# A nanobody against a cyanovirin-N domain protein

The starting design is a 123-residue nanobody modelled against a cyanovirin-N domain-containing protein from the leotiomyceta fungi. All structures and binding effects here are computed rather than measured, and may be mistaken.

Starting design: DVQLVESGGGLVQAGGSLRLSCAASGFTGRIYYMYWGRQAPGKGREWVSGIYWESGSTYYASSVKGRFTISRDNAKNTLYLQMNNLKPEDTALYYCATVLPTSPNSPILRKYWGQGTQVTVSS

Target: MYASKIVASLGLFLGLATATVNVGKDSAGDTVAWIGGESECTNVFIAGNGANPCGINFTLNNGVTFQLVGCGGAGLSLDNGDGSFNSNCQFGEQNLQCGIQQQWSCF

Here is the predicted structure of the unmutated complex.
């Protein structure tokens, strides 16, 4: 069994294939998202200020669709566009450029 | 090119009313969401009120709730803000913003902003 071939390939591709999804607020207080490792200034819209951002399909600049789950609960998670589980999100506030405040990172 | 043109600003006494309009043009997709923001001298931008275009669901900042009413005319692609009981603190440049697909059938949503219209409320 060549576990080293499998581990090396999976480890490298999983790192690249499972890019982080970041979630936050823009200067208008709208909920926005962007691809981790890319500029937060390329964010896409999820929901307007005061609206519940969970259960809304949003599509990132790489064409992949997600939705947020668990708004207002103990923790946020990310579902794929078809409703299947993708990842858990970790809370962490950070002020970034373009008026963006990151609030969650999902990986 | 997406264009947003605000109008209806002006000088008004405290307690007075104004109605702002924002006409959106230069796109072929449907509007998803629009909102009013404002920027007072020496302050950052403040979100005021938003409306989802299809459902008509509305949202308001606590500072304006009960005094301002957002509405839209779907046929004219025009957003409105009725501002009643105006206070000196409402003095600002009021701008509209729209959220649109990047192309007619794209699921990717982006924002576009107007230049704004000045509202000045004298005490």

Numbering is sequential along each chain, not by an antibody scheme. Residues belong to the binder unless marked as the target's.

The nanobody gathers Tyr32 and Tyr33 from its first binding loop, CDR1, and Val99 and Leu109 from CDR3 around target Phe45. Elsewhere in CDR3, Pro107 and Ile108 rest on target Thr59, Arg110 hydrogen-bonds to target Asn61, and Lys111 forms salt bridges with target Asp26 and Asp30. Tyr35 in CDR1 and framework Trp47 cover target Ala28, while Tyr52 and Tyr59 in CDR2 meet the target loop from Gly48 to Ala51. This is the initial working design, against which a variant is judged until a better one takes its place.

1. The model estimates that changing proline 104 to serine and leucine 109 to asparagine, both in CDR3, greatly diminishes binding. Position 104 has no steady target contact either way. Asn109 keeps the backbone hydrogen bond to target Phe45 but loses leucine's packing, plausibly because a polar amide suits that nonpolar ring poorly. Neither replacement is kept.

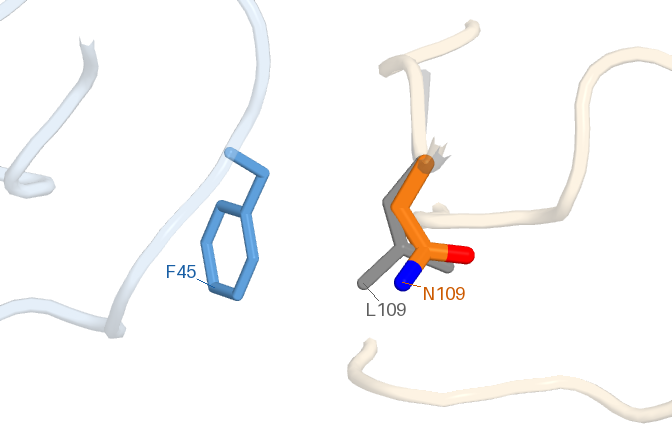
Leucine 109 to asparagine beside target Phe45, with the old side chain gray, the new one orange and the target blue. In every panel, a dashed line is a polar contact in that particular model; some don't hold up in repeat predictions, and the text doesn't count them.

2. With tyrosine 32 to valine, glutamate 54 to aspartate and threonine 102 to proline, the target is predicted to find the binder a far looser partner. Tyr32 lies against target Phe45, whereas Glu54 in CDR2 and Thr102 in CDR3 make no steady contact. The variant cannot be placed reliably on the target, so the cause is unclear, and it is dropped.

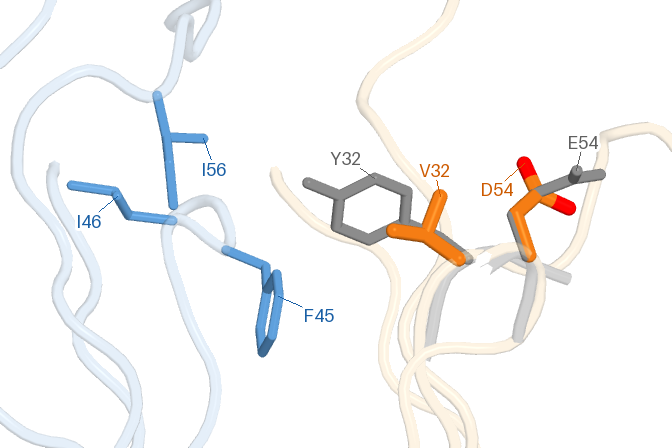
Tyrosine 32 to valine and glutamate 54 to aspartate, overlaid on the earlier pose with target Phe45, Ile46 and Ile56.

3. Changing tyrosine 33 to isoleucine seems to hurt predicted binding badly. Tyr33 touches target Phe45 and Gly48, and with isoleucine no dependable pose emerges. Hydrophobicity alone is apparently insufficient, and the ring's reach or flat shape may matter. Tyrosine stays.

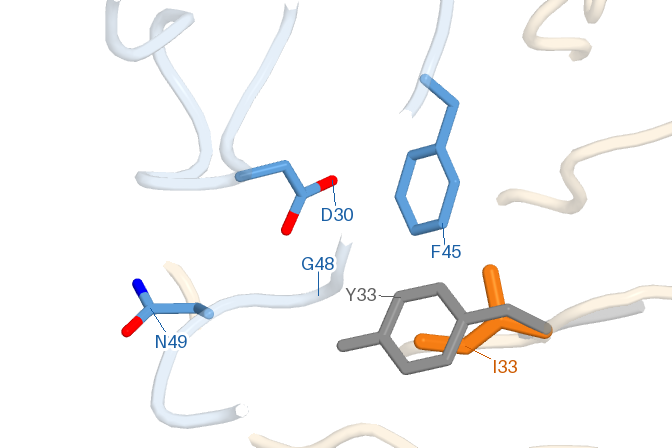
Tyrosine 33 to isoleucine, overlaid on the earlier pose near target Phe45 and Gly48.

4. Two replacements are made: isoleucine 108 to glycine and arginine 110 to proline. The computed outcome is a steep decline, with no settled pose. Glycine removes the side chain resting on target Thr59, and proline cannot donate arginine's hydrogen bond to target Asn61. Either might also reshape CDR3, and neither is kept.

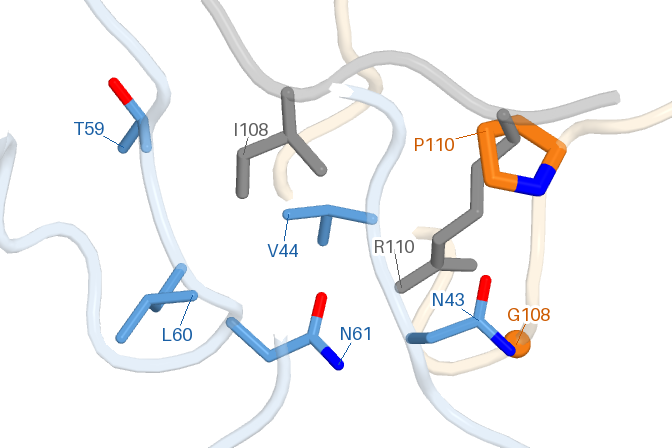
Isoleucine 108 to glycine and arginine 110 to proline, overlaid on the earlier pose near target Thr59 and Asn61.

5. In this model, arginine 110 to lysine leaves the nanobody far better at binding. Lysine keeps the positive charge and the hydrogen bond to target Asn61, and adds packing against target Asn43 and Val44. Its slimmer tip probably fits where arginine's broad one does not. Although Lys111 loses its packing against target Asp30 and Phe45, its salt bridges remain. This becomes the working design.

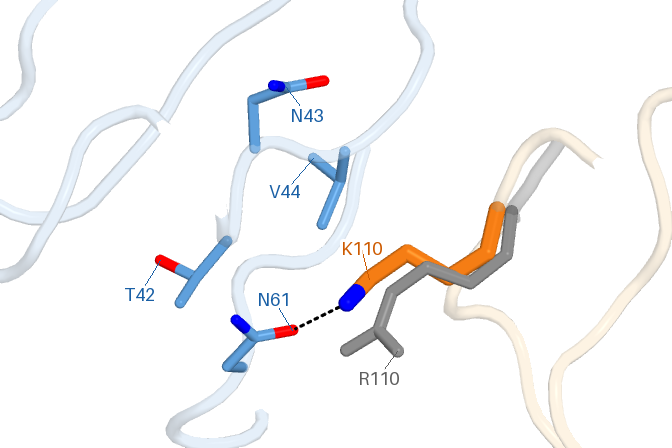
Arginine 110 to lysine beside target Asn43, Val44 and Asn61.

6. The model estimates that glutamate 54 to aspartate, isoleucine 108 to glycine and leucine 109 to asparagine together sharply weaken binding. Ile108 now touches target Thr59 and Asn61, and Leu109 meets target Phe45. Losing these neighbouring hydrophobic side chains could be costly, but the pose is uncertain and no replacement is isolated. The working design stands.

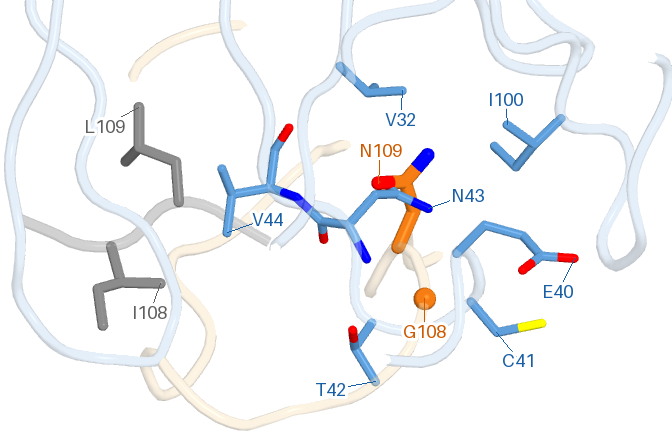
Leucine 109 to asparagine and isoleucine 108 to glycine, overlaid on the earlier pose near target Thr42, Asn43 and Val44.

7. If proline 107 to asparagine and lysine 110 to threonine are built in, the binder is expected to be a much looser partner. Pro107 stiffens CDR3 where it meets target Thr59, and threonine may be too short to reproduce lysine's contacts with target Asn43, Val44 and Asn61. No reliable pose shows which matters more, and both replacements are discarded.

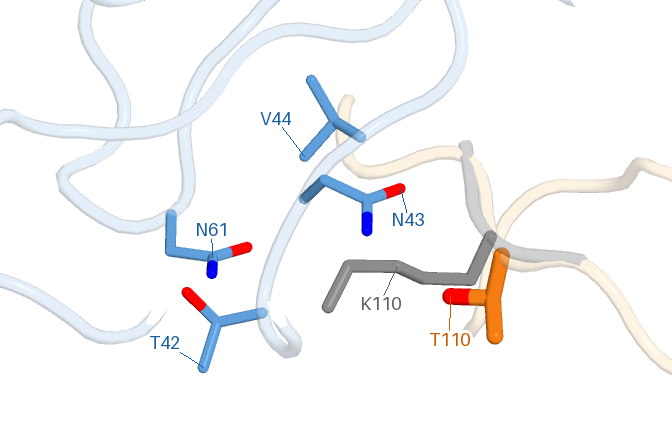
Lysine 110 to threonine, overlaid on the earlier pose near target Asn43, Val44 and Asn61.

8. Pairing tyrosine 33 to glutamine with valine 99 to isoleucine seems to do great harm to modelled binding. Both original residues press against target Phae45. Glutamine gives up an aromatic face and isoleucine may crowd the site, though the variant's placement is too uncertain to tell. It is set aside.

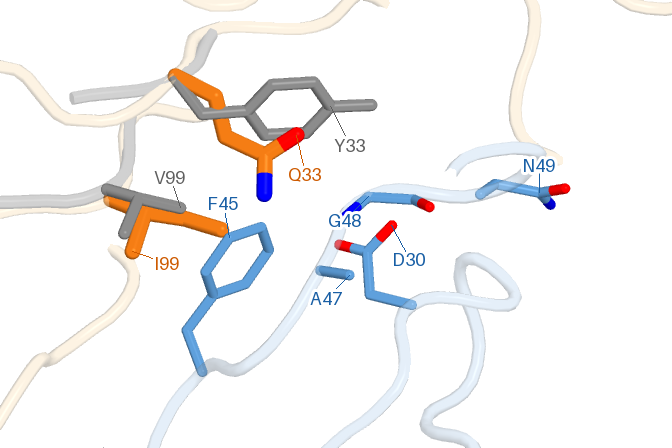
Tyrosine 33 to glutamine and valine 99 to isoleucine, overlaid on the earlier pose near target Phe45 and Gly48.

9. The binder receives tyrosine 32 to serine, tyrosine 33 to alanine and tyrosine 59 to arginine. Predicted binding falls steeply. The CDR1 replacements strip rings from around target Phe45, while arginine puts a flexible, charged chain where a ring lies over target Gly50 and Ala51. Lost packing may explain why no clear pose forms. All three tyrosines stay.

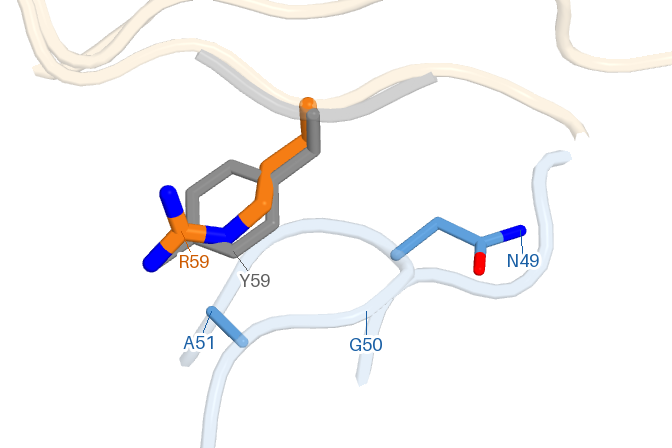
Tyrosine 59 to arginine, overlaid on the earlier pose near target Asn49, Gly50 and Ala51.

10. In this model, glutamate 54 to aspartate alone leaves the nanobody far worse at binding, without a trustworthy pose. The contacts do not explain this, since Glu54 has no steady partner on the target. Glutamate stays. Notice that variants 2 and 6 also carry this replacement, so their declines say little about their other changes.

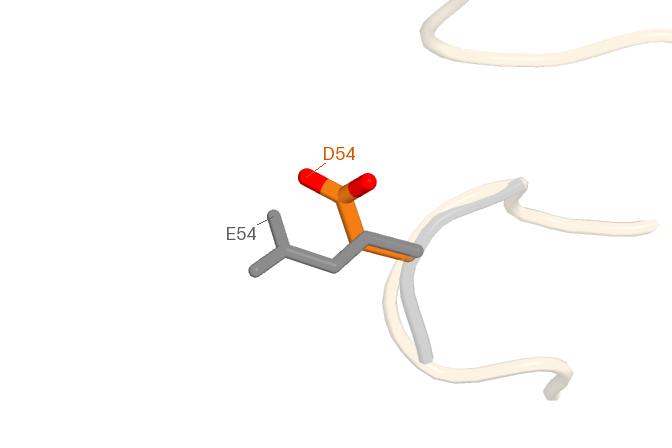
Glutamate 54 to aspartate, overlaid on the earlier pose, with no target residue near enough to draw.

11. The model estimates that tyrosine 32 to valine, serine 57 to aspartate and proline 104 to serine together boost binding. Val32 gives up tyrosine's contact with target Phe45, and positions 57 (CDR2) and 104 have no steady contact before or after, so the gain is unexplained. All three enter the working design. The Tyr32 ring appears dispensable, and tolerance of Ser104 here points to Asn109 as the likelier problem in variant 1.

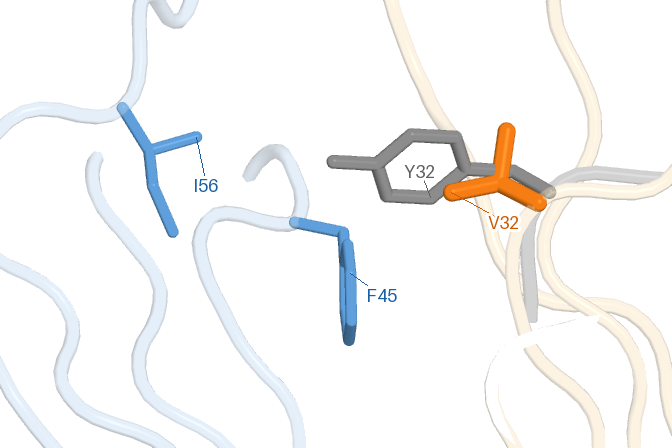
Tyrosine 32 to valine, shown with target Phe45 and Ile56.

12. Given tyrosine 33 to histidine and proline 107 to serine, the target is predicted to find the binder a much looser partner. Histidine offers target Phe45 and Gly48 a smaller, more polar ring, and serine may slacken the loop over target Thr59. With the pose unresolved, either could be responsible. Neither carries forward.

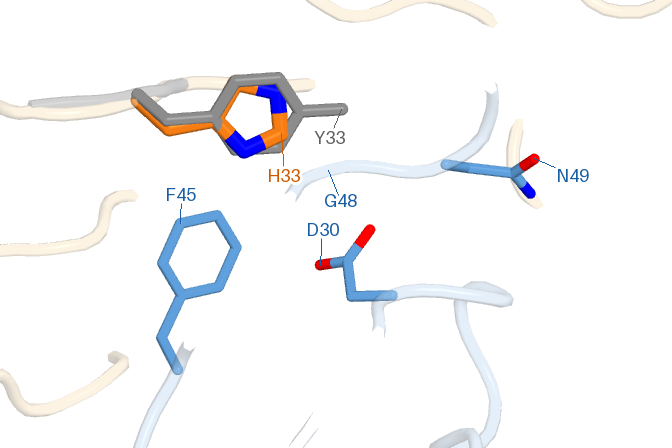
Tyrosine 33 to histidine, overlaid on the earlier pose near target Phe45 and Gly48.

13. Combining tyrosine 35 to proline, proline 107 to glycine and leucine 109 to tyrosine seems to hurt computed binding severely. The original residues meet target Ala28, Thr59 and Phe45, respectively, and the new contacts cannot be assigned with confidence. Proline and glycine may disturb the backbone, while tyrosine may be too bulky for leucine's place. The working design is unchanged.

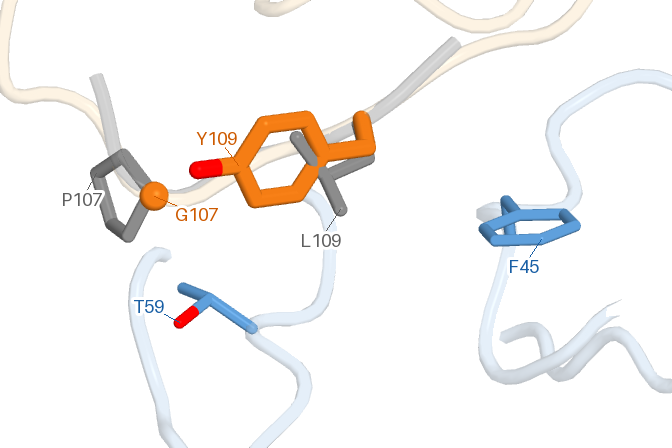
Leucine 109 to tyrosine and proline 107 to glycine, shown with target Phe45 and Thr59.

14. Three replacements are made: tyrosine 33 to asparagine, tyrosine 35 to lysine and proline 107 to tyrosine. The predicted outcome is a large decline, with no convincing pose. Polar side chains replace the rings against target Phe45 and Ala28, probably a poor match for those nonpolar surfaces, and a large ring may not fit beside target Thr59. None is kept.

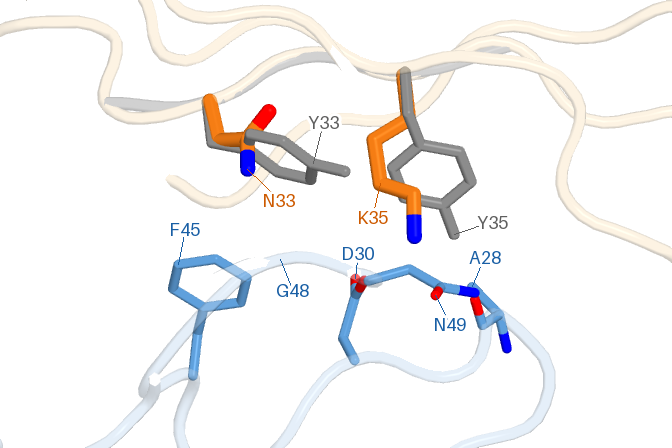
Tyrosine 33 to asparagine and tyrosine 35 to lysine, overlaid on the earlier pose near target Ala28 and Phe45.

15. In this model, valine 99 to methionine with lysine 111 to serine leaves the nanobody much worse at binding. Serine cannot form lysine's salt bridges to target Asp26 and Asp30, and methionine needs more room than valine beside target Phe45. Lost charge pairing is a plausible cause, but it is not isolated and the pose is doubtful. The variant is dropped.

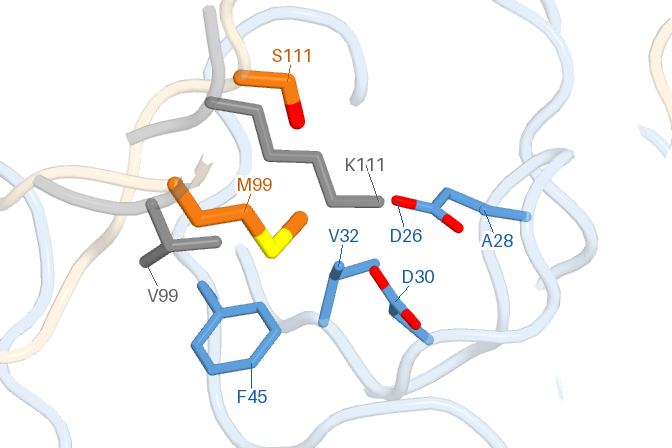
Lysine 111 to serine and valine 99 to methionine, overlaid on the earlier pose near target Asp26, Asp30 and Phe45.

16. The model estimates that isoleucine 108 to asparagine greatly diminishes binding. In the working design, isoleucine lies along target Thr59, Leu60 and Asn61. Asparagine trades that packing for a hydrogen bond to target Asn61. A polar group must shed water to make such a bond, so the gain probably fails to repay the lost hydrophobic contact. Isoleucine stays.

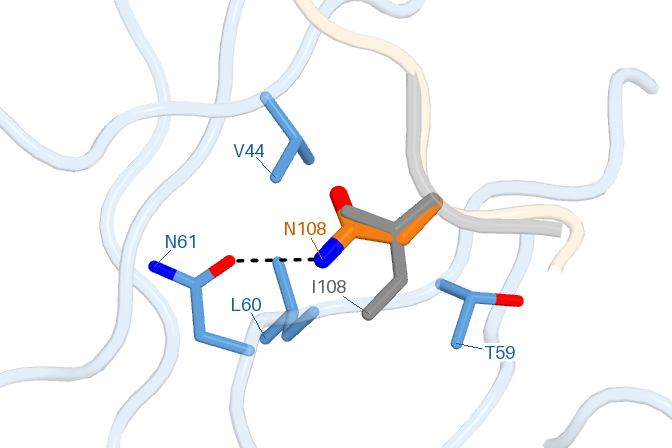
Isoleucine 108 to asparagine beside target Thr59, Leu60 and Asn61.

17. If tyrosine 35 to phenylalanine and proline 107 to isoleucine are introduced, the binder is expected to be a looser partner. Phe35 still touches target Ala28 and Ile107 still touches target Thr59, so the contacts offer no explanation. The missing hydroxyl or the loss of proline's rigidity might contribute. Neither replacement is adopted.

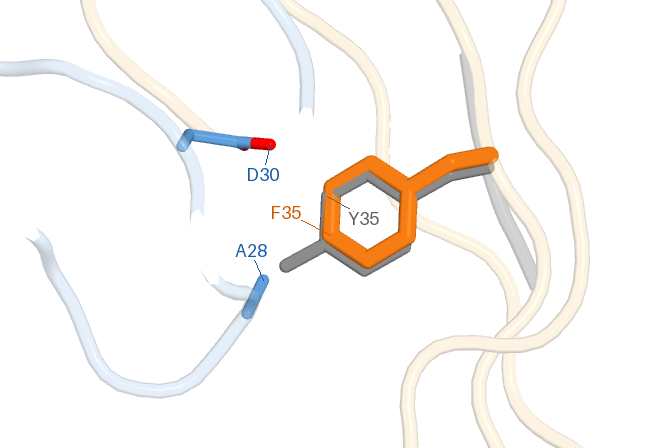
Tyrosine 35 to phenylalanine beside target Ala28 and Asp30.

18. Changing tyrosine 35 to leucine and asparagine 105 to glycine seems to help predicted binding. Leucine preserves the contact with target Ala28, so a ring is apparently unnecessary against that small methyl group. Position 105 makes no steady contact in either form, though glycine might let CDR3 turn more easily. Neither can be credited alone, and both join the working design.

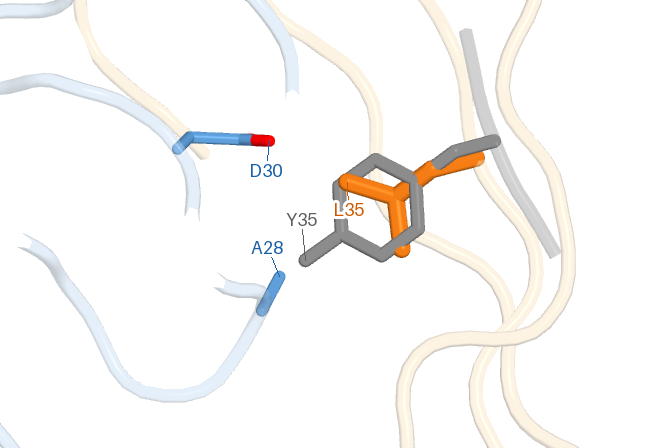
Tyrosine 35 to leucine beside target Ala28 and Asp30.

19. The binder receives proline 107 to glycine, isoleucine 108 to valine and lysine 110 to arginine. Computed binding declines sharply. Gly107 only grazes target Thr59, while Val108 keeps that contact but exchanges target Asn61 for Val44. Arg110 retains the hydrogen bond to target Asn61 but lacks the one Lys110 now makes to the backbone of target Thr42. This fits the preference for lysine in variant 5, although all three may contribute. The working design stands.

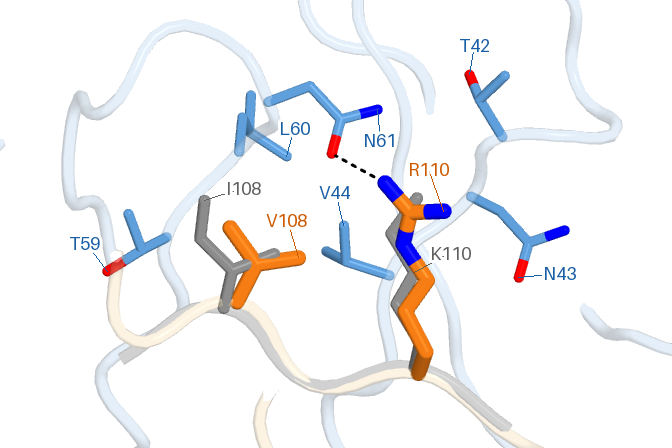
Isoleucine 108 to valine and lysine 110 to arginine beside target Thr42, Val44, Thr59 and Asn61.

The best design is variant 18, predicted to bind far better than the start. It carries Val32, Leu35, Asp57, Ser104, Gly105 and Lys110, and its interface is modelled with confidence.

Final design: DVQLVESGGGLVQAGGSLRLSCAASGFTGRIVYMLWGRQAPGKGREWVSGIYWESGDTYYASSVKGRFTISRDNAKNTLYLQMNNLKPEDTALYYCATVLPTSSGSPILKKYWGQGTQVTVSS

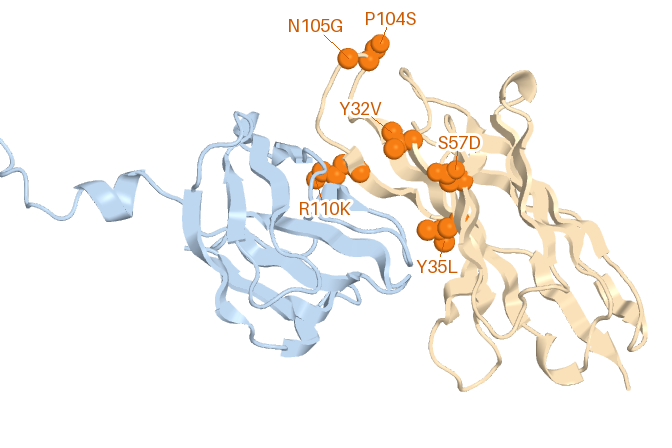
The final complex, with the target pale blue, the binder pale orange and side chains that differ from the start as orange spheres.

The predictions favor a binder that surrounds target Phe45 with tyrosine at 33 and aliphatic side chains at 99 and 109, with Leu109 also bonding backbone to backbone. They favor hydrophobic isoleucine at 108 against target Thr59 and Asn61, lysine over arginine at 110 to reach target Thr42 and Asn61, and a positive charge at 111 facing target Asp26 and Asp30. Single replacements support the choices at 33, 108 and 110. The others rest on combined changes, as do proline at 107 over target Thr59 and nonpolar leucine at 35 over target Ala28.

Around this core, the modelled interface keeps aromatic Trp47, Tyr52 and Tyr59 along the target loop from Gly48 to Ala51. Tyr52 hydrogen-bonds to the backbone of target Gly48, and framework Arg45 to target Ser27, though none of these positions is tested alone.

The predictions argue against small or polar substitutes for the core packing residues, even when a hydrogen bond is gained. They also disfavor aspartate at 54, a reminder that a conservative replacement outside the visible contacts can still be costly.